Notes on a minibinder for acetyl-CoA carboxylase carboxyl transferase subunit beta

The target was the beta subunit of a bacterial acetyl-CoA carboxylase carboxyl transferase, and the sequence used may cover just one domain of it. All structures and binding effects described here were predicted by computation, and none was measured at the bench.

Target sequence: MSDQAPILAASAVVRDEQERILLVQRANPPDKGCWTLPGGRVDPGETLEQAAIREVFEETGLVIRIVRELGQLDVPDGKGGIYEIHDFLAEKIDGKAVAGDDAAAIGWFRNDELSKLPLTPDLLQYLNRYGVYS

Starting design, an 80-residue minibinder: MSERERILRALREVEEVGDRIVEELEDVPRGLLPPERARAVRAELERARAALERARTGSPESRRAETALRMAEILLEAAQ

The predicted pose of the binder on its target:
């Protein structure tokens, strides 16, 4: 029901100097084994940008800077509620991408590699809408 | 003030220290932080780490404080 407050989440499109996009491979259902943007739920007392920065660091070891918000999407949570997901464009500041305990793998991918990956549903459509995939 | 409130305040203060240091260091080119400033930042991080260990509870606030300090430590290492 739309009467419940949405669950806020934040994720990031992180680009490197070679214009590759950072993706993480989901370790758990739903979509186990699929690649998606790093991100996760916003904690109490946290802004959306803080959550994106924290989640990217926890999942990949990278410290990032938020450039701007790209867009928002609502995704059913499977329990009658909604995740309200905010996606940000971000730059790597420092760190080496190493999969954290919560991800099966991480990788940097060129735009021409994305269509060959098992991606979470609709990811390419969202990236195209944001102007960061073509 | 209750013990819980005191703990949450301490964790927020640690997180704020980490965030402030990240903001300071994110634009410093690698290897170019003056040594005196590096020593001061390291001392501040050491105090914040000690405060975190005293206040740690396994809560989301503890994880955020830990993460903020770890990011600051990474940037300090890079900037020296």
């Amino acid at each position: 029901m739309s009467d419940q407050a949405p669950i806020l989440a934040a994720s990031a499109v992180v680009r490197d100097e070679q214009e590759r996009i950072l993706l993480v491979q989901r370790a758990n259902p739903p979509d186990k084994g699929c690649w998606t943007l790093p991100g996760g739920r916003v904690d109490p007392g946290e802004t959306l940008e803080q959550a994106a920065i924290r989640e990217v660091f926890e999942e990949t070891g990278l410290v990032i800077r938020i450039v701007r918000e790209l867009g928002q999407l609502d995704v059913p949570d499977g329990k009658g509620g909604i995740y309200e997901i905010h996606d940000f464009l971000a730059e790597k500041i420092d760190g080496k991408a190493v999969a954290g305990d919560d991800a099966a793998a991480i990788g940097w991918f060129r735009n021409d590699e994305l269509s060959k990956l098992p991606l979470t549903p609709d990811l390419l459509q969202y990236l195209n809408r944001y102007g960061v995939y073509s | 003030m209750s013990e819980r409130e005191r703990i949450l305040r301490a964790l927020r203060e640690v997180e704020e220290v980490g965030d402030r240091i990240v903001e300071e260091l994110e634009d410093v080119p690698r290897g170019l932080l003056p040594p005196e400033r590096a020593r001061a930042v390291r001392a501040e991080l050491e105090r914040a780490r000690a405060a975190l260990e005293r206040a740690r509870t396994g809560s989301p606030e503890s994880r955020r404080a830990e993460t903020a300090l770890r990011m600051a430590e990474i940037l300090l290492e890079a900037a020296q």

The starting design sat on the target mainly through its third helix. Toward the end of that helix, binder residues M71, I74 and L75 covered a largely hydrophobic patch made of target I53, F57, V63 and I93. Binder T67 and R70 also leaned on target F57, with T67 reaching target R54 as well. The earlier part of the helix faced a charged surface. There binder R63 formed a salt bridge with target E58, while binder R64 paired with target D43, lay against E46 and R54, and hydrogen-bonded to the backbone of P44.

Other contacts came from the end of the first helix and the loop after it. Binder E26 made a backbone hydrogen bond to target R65, binder D27 formed a salt bridge with the same arginine, and binder R30 paired with target D94. Each candidate was made from, and compared with, the best design so far, called the parent.

The first candidate carried P60R, and its predicted interface was better than the parent's. Proline at this third-helix position had only grazed target D43. Arginine lay against target D43 and P44 and formed a salt bridge with D43, although binder R63 lost its bridge to target E58. A long, positive side chain plausibly suited this acidic loop. The candidate became the parent.

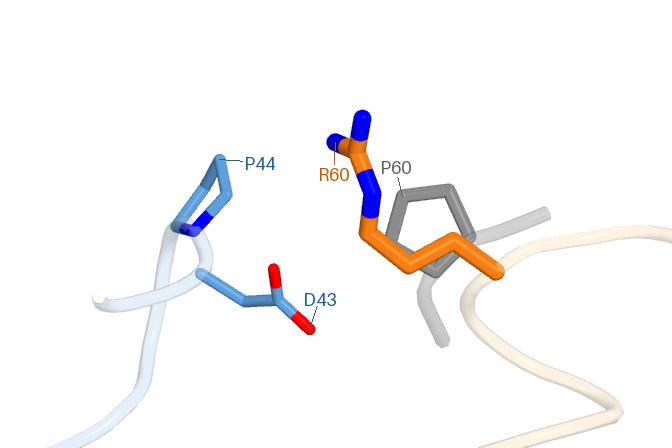
P60R beside target D43 and P44, with the old side chain in gray, the new one in orange and the target's residues in blue. Throughout, dashed lines are the polar contacts of just the one model drawn; some don't hold up in repeat predictions, and the text doesn't count them.

E26H was predicted to impair binding. Histidine rested against target R65 and I93, but the backbone hydrogen bond to R65 disappeared, as did the salt bridge from binder D27. The added packing apparently did not pay for the loss of those polar links, and the parent was kept.

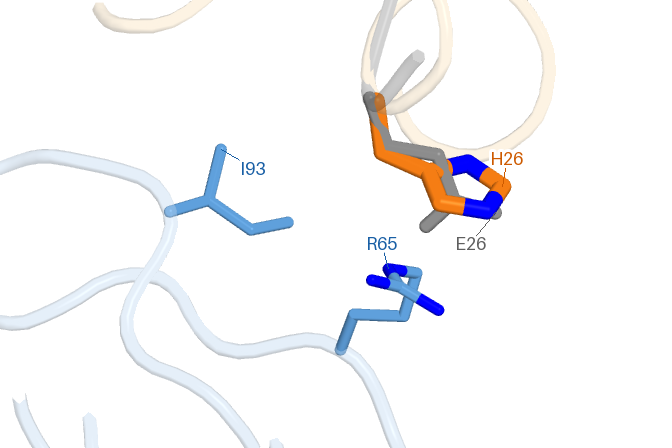
E26H with target R65 and I93.

With M71N, predicted binding weakened sharply. Methionine had reached from the third helix to target I53, F57 and V63. The candidate could not be placed reliably on the target, so its contacts were unknown. Asparagine is shorter and polar, and was probably a poor match for that hydrophobic patch. M71 stayed.

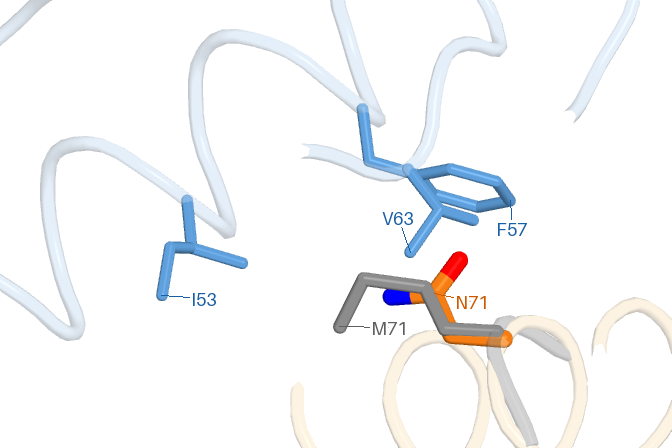
M71N, laid onto the parent's pose, with target I53, F57 and V63.

Once E26L was introduced, the design was expected to bind about as tightly as the parent. Leucine touched target I93 but gave up the backbone hydrogen bond to target R65. Elsewhere, binder R64 came away from target R54, and binder L75 from target I93. The new hydrophobic contact may have roughly offset these losses. The replacement was not carried forward.

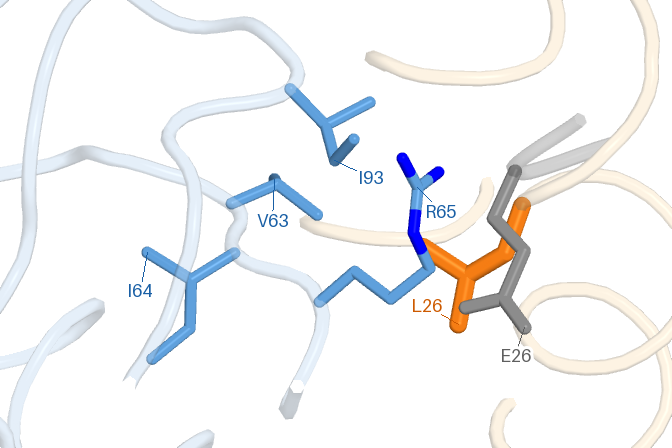
E26L among target V63, I64, R65 and I93.

For E26A, the modelled interface was better than that of the parent. Alanine kept the backbone hydrogen bond to target R65, which did not require a glutamate side chain. The contacts therefore did not explain the gain, though alanine's small size and preference for helices may have helped the end of the first helix settle against the target. A26 was carried forward alongside R60.

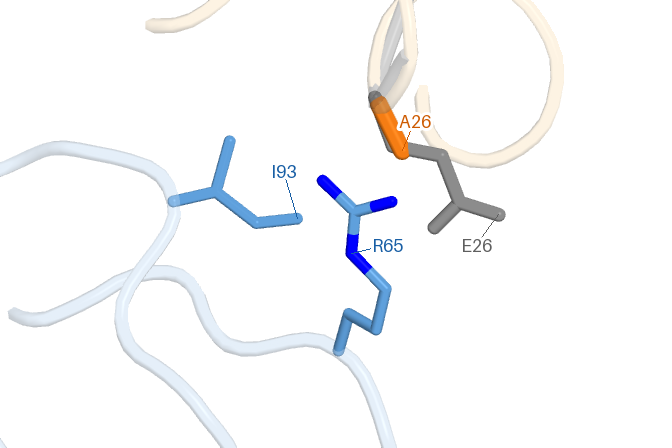
E26A next to target R65 and I93.

T67D was predicted to impair binding severely. In the parent, this third-helix threonine lay against target R54 and F57 and hydrogen-bonded to target E58. No dependable bound arrangement emerged for the aspartate. A negative charge beside E58 and the ring of F57 would probably be unfavorable, even with R54 nearby. The candidate was dropped.

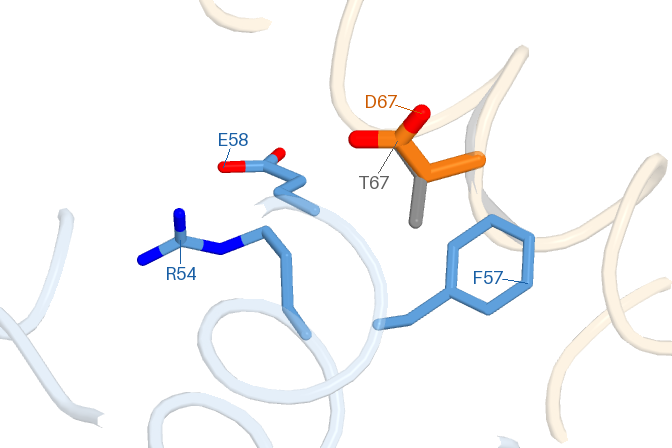
T67D, superimposed on the parent's pose, with target R54, F57 and E58.

With M71R, computed binding fell a long way. Arginine still reached target I53, F57 and V63, as methionine had, but binder A26 lost its backbone hydrogen bond to target R65. The likely cost was holding a charged group against a hydrophobic surface, since touching the same neighbors need not mean suiting them. The parent was unchanged.

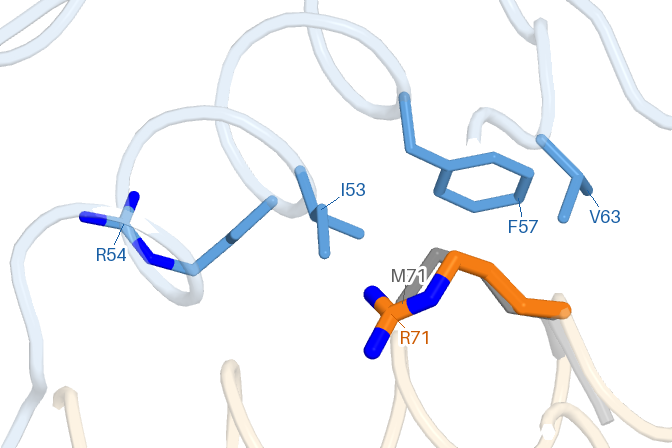
M71R among target I53, R54, F57 and V63.

Once I74V was introduced, the design became a tighter binder in the prediction. Valine, one carbon smaller, kept the contacts that isoleucine had made with target F57 and V63. Earlier in the same helix, binder R63 gained salt bridges to target D43 and E58, while also coming close to the like charge of target R54. The smaller side chain may have let the helix seat a little differently. This candidate became the parent.

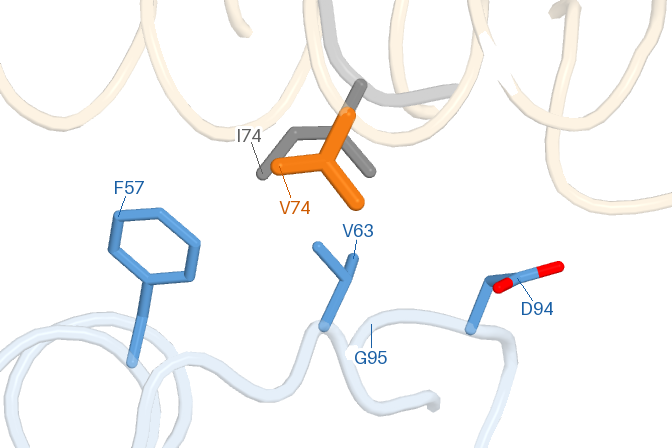
I74V with target F57, V63, D94 and G95.

The predicted interface for I7R was about equal to the parent's. Neither isoleucine nor arginine at this first-helix position made a lasting contact with the target. Binder L75 picked up a contact with target D94, without evident benefit. I7 was retained.

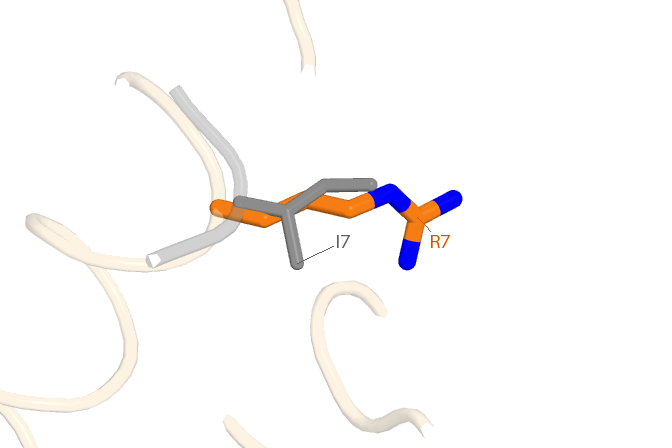
I7R, with no target residue close enough to be drawn.

R60E was expected to impair binding. In the parent, the arginine rested against target D43 and P44, although its earlier salt bridge was no longer seen. Glutamate lost that packing and put a negative charge near D43. Repulsion was the likely cause, in line with the earlier gain from arginine here, and R60 stayed.

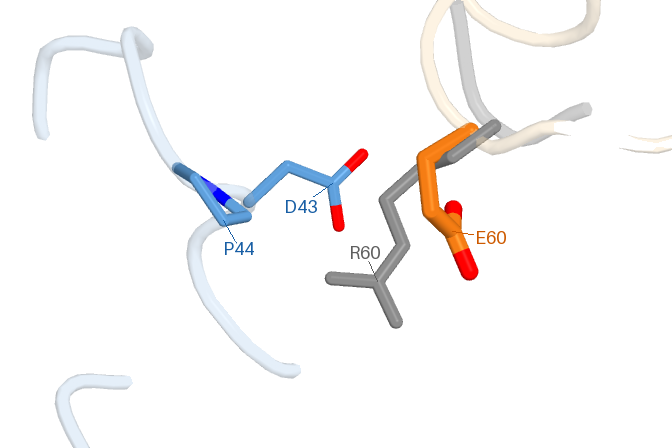
R60E beside target D43 and P44.

With D19F, predicted binding improved. Aspartate on the first helix had hardly reached target Q50, whereas phenylalanine lay against both Q50 and I53. The ring probably extended the hydrophobic contact already made at target I53 by binder M71. Elsewhere, binder L75 gained a contact with target D94, binder R60 left target P44, and binder E15 came near the like charge of target E46. F19 was carried forward into the new parent.

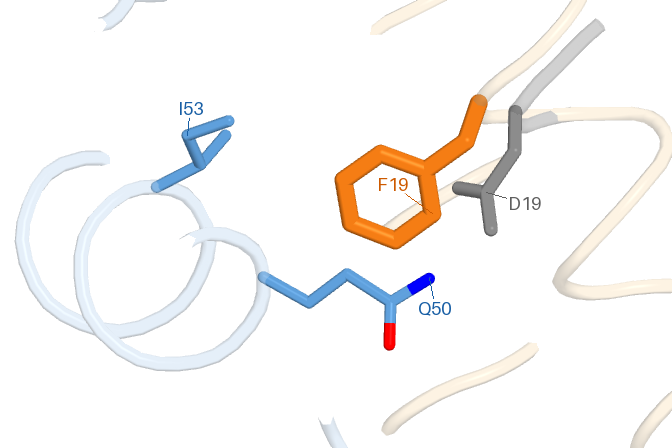
D19F with target Q50 and I53.

Once M71F was introduced, the design was predicted to be a much weaker binder. Methionine had fitted against target I53, F57 and V63, but the phenylalanine candidate gave no trustworthy complex to inspect. Hydrophobic character alone did not seem sufficient, perhaps because a broad, rigid ring could not follow the path of the flexible methionine. The replacement was discarded.

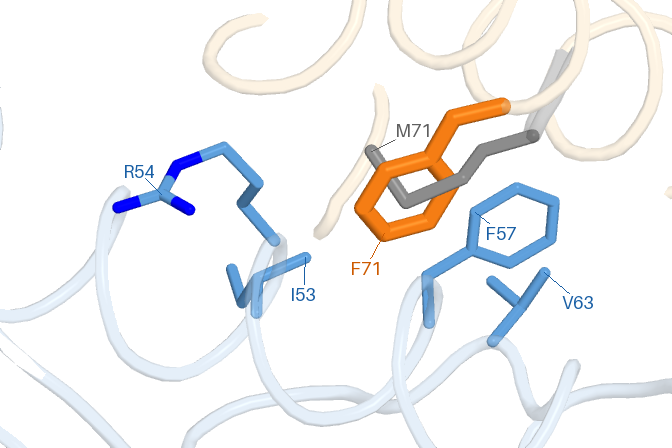
M71F with target I53, R54, F57 and V63.

For T67Y, the computed interface was far worse than that of the parent. Tyrosine touched target R54, F57 and E58, but lacked threonine's hydrogen bond to E58. Binder A26 also lost its backbone hydrogen bond to target R65, and binder L75 its contact with target D94. These distant losses suggested that the large ring had shifted the binder on the target. T67 was kept.

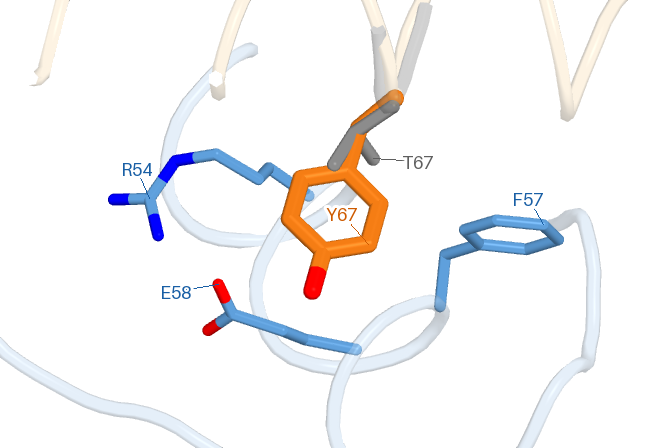
T67Y among target R54, F57 and E58.

R12V made no appreciable difference to predicted binding. Neither side chain at this first-helix position held a steady contact with the target, which probably explained why removing the charge mattered so little. The parent stood.

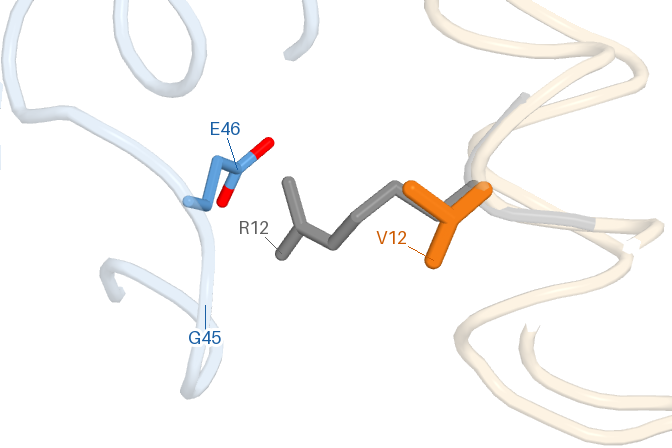
R12V with target G45 and E46.

With M71L, modelled binding weakened greatly. Leucine touched the same target residues as methionine, namely I53, F57 and V63. However, binder F19 lost its contact with target I53, and binder R64 came away from target E46 and R54. Although the replacement was chemically conservative, its shorter, branched shape may have disturbed how the surrounding interface fitted. Methionine was retained.

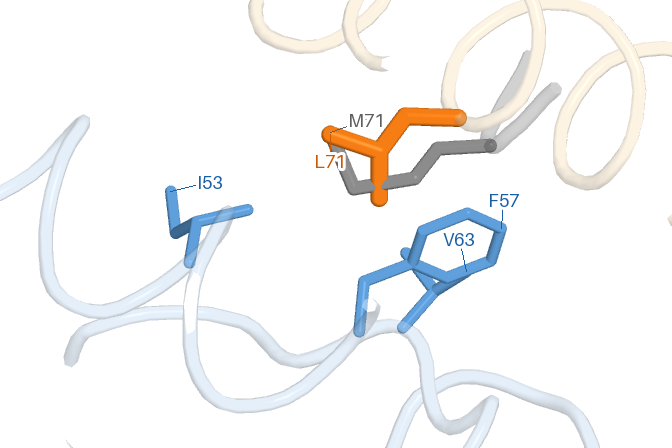
M71L beside target I53, F57 and V63.

Once A78F was introduced, the design became a weaker binder in the model. Alanine near the end of the third helix already touched target D94. Phenylalanine found no additional partner, and binder L75 lost its own contact with D94. The ring probably added crowding beside a charged loop residue that offered it little hydrophobic surface. A78 stayed.

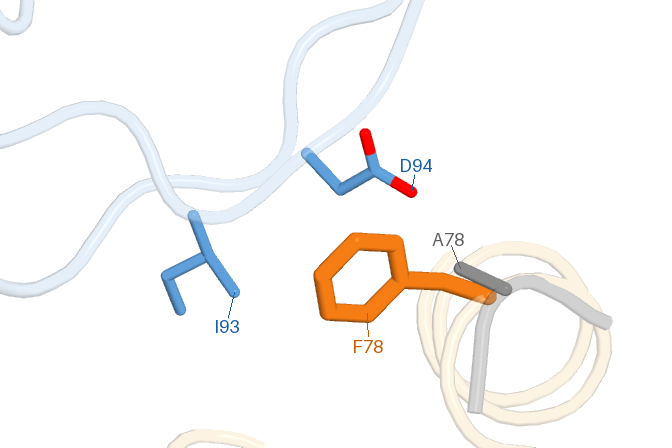
A78F with target I93 and D94.

The predicted interface for A26L was much worse than the parent's. Alanine had made the backbone hydrogen bond to target R65 and by now also touched target I93. Leucine kept both and added packing against R65, but binder L75 lost its contacts with target I93 and D94. L75 had also left I93 in the E26L candidate, so leucine may have competed with it for space. That earlier candidate had only matched glutamate, whereas this one was compared with the more favorable alanine, in a parent that had changed elsewhere. It was not kept.

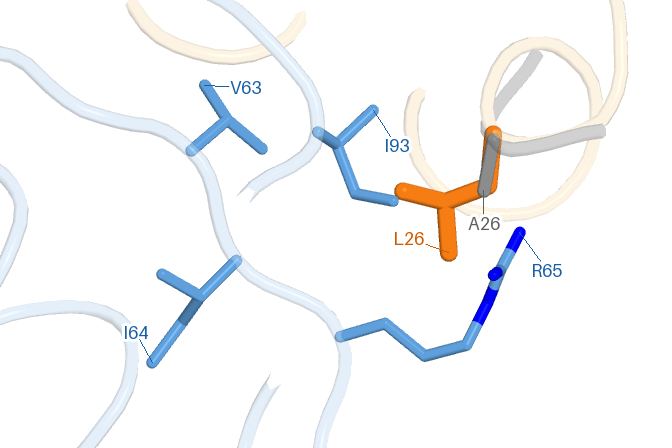
A26L among target V63, I64, R65 and I93.

R12H was predicted to leave binding about where it was. Histidine, like arginine and valine at this position, made no persistent contact with the target, and the parent was retained.

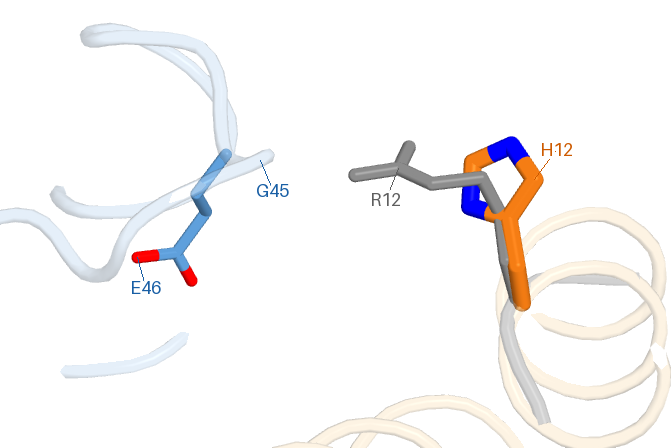
R12H with target G45 and E46.

The best design overall was the one produced by D19F, which also carried P60R, E26A and I74V. Its interface was predicted with confidence, and its computed binding was far better than that of the starting design.

Final design: MSERERILRALREVEEVGFRIVEELADVPRGLLPPERARAVRAELERARAALERARTGSRESRRAETALRMAEVLLEAAQ

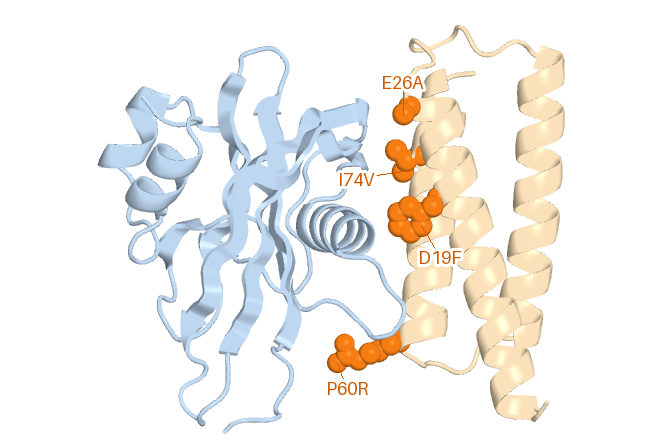
The whole final complex, with the target in pale blue, the binder in pale orange and the side chains that differ from the start as orange spheres.

Taken together, the predictions favored a binder that laid a helix closely across target I53, F57, V63 and I93. Binder positions 71 and 67 were especially demanding. Methionine at 71 was strongly preferred to asparagine, arginine, phenylalanine and even leucine, which suggested a need for a flexible, unbranched, hydrophobic side chain. Position 67 favored threonine, small, neutral and able to hydrogen-bond to target E58, over an acid or a large ring. Further along the binder, valine was preferred to isoleucine at 74 and alanine to phenylalanine at 78.

Around that core, the predictions favored phenylalanine at binder position 19, against target Q50 and I53, and arginine at binder position 60, where an acid would face target D43. Binder position 26 did best with alanine, which kept the backbone hydrogen bond to target R65 without the bulk of glutamate, histidine or leucine. Binder D27, R30 and R64 supplied salt bridges to target R65, D94 and D43 respectively, and binder R70 and L75 added packing, although none of these was tested by replacement. The changes tried at binder positions 7 and 12 mattered little. For predicted binding, the things to avoid were polar or charged groups on the hydrophobic patch, negative charge beside target D43 or E58, and extra bulk where a small side chain already fitted.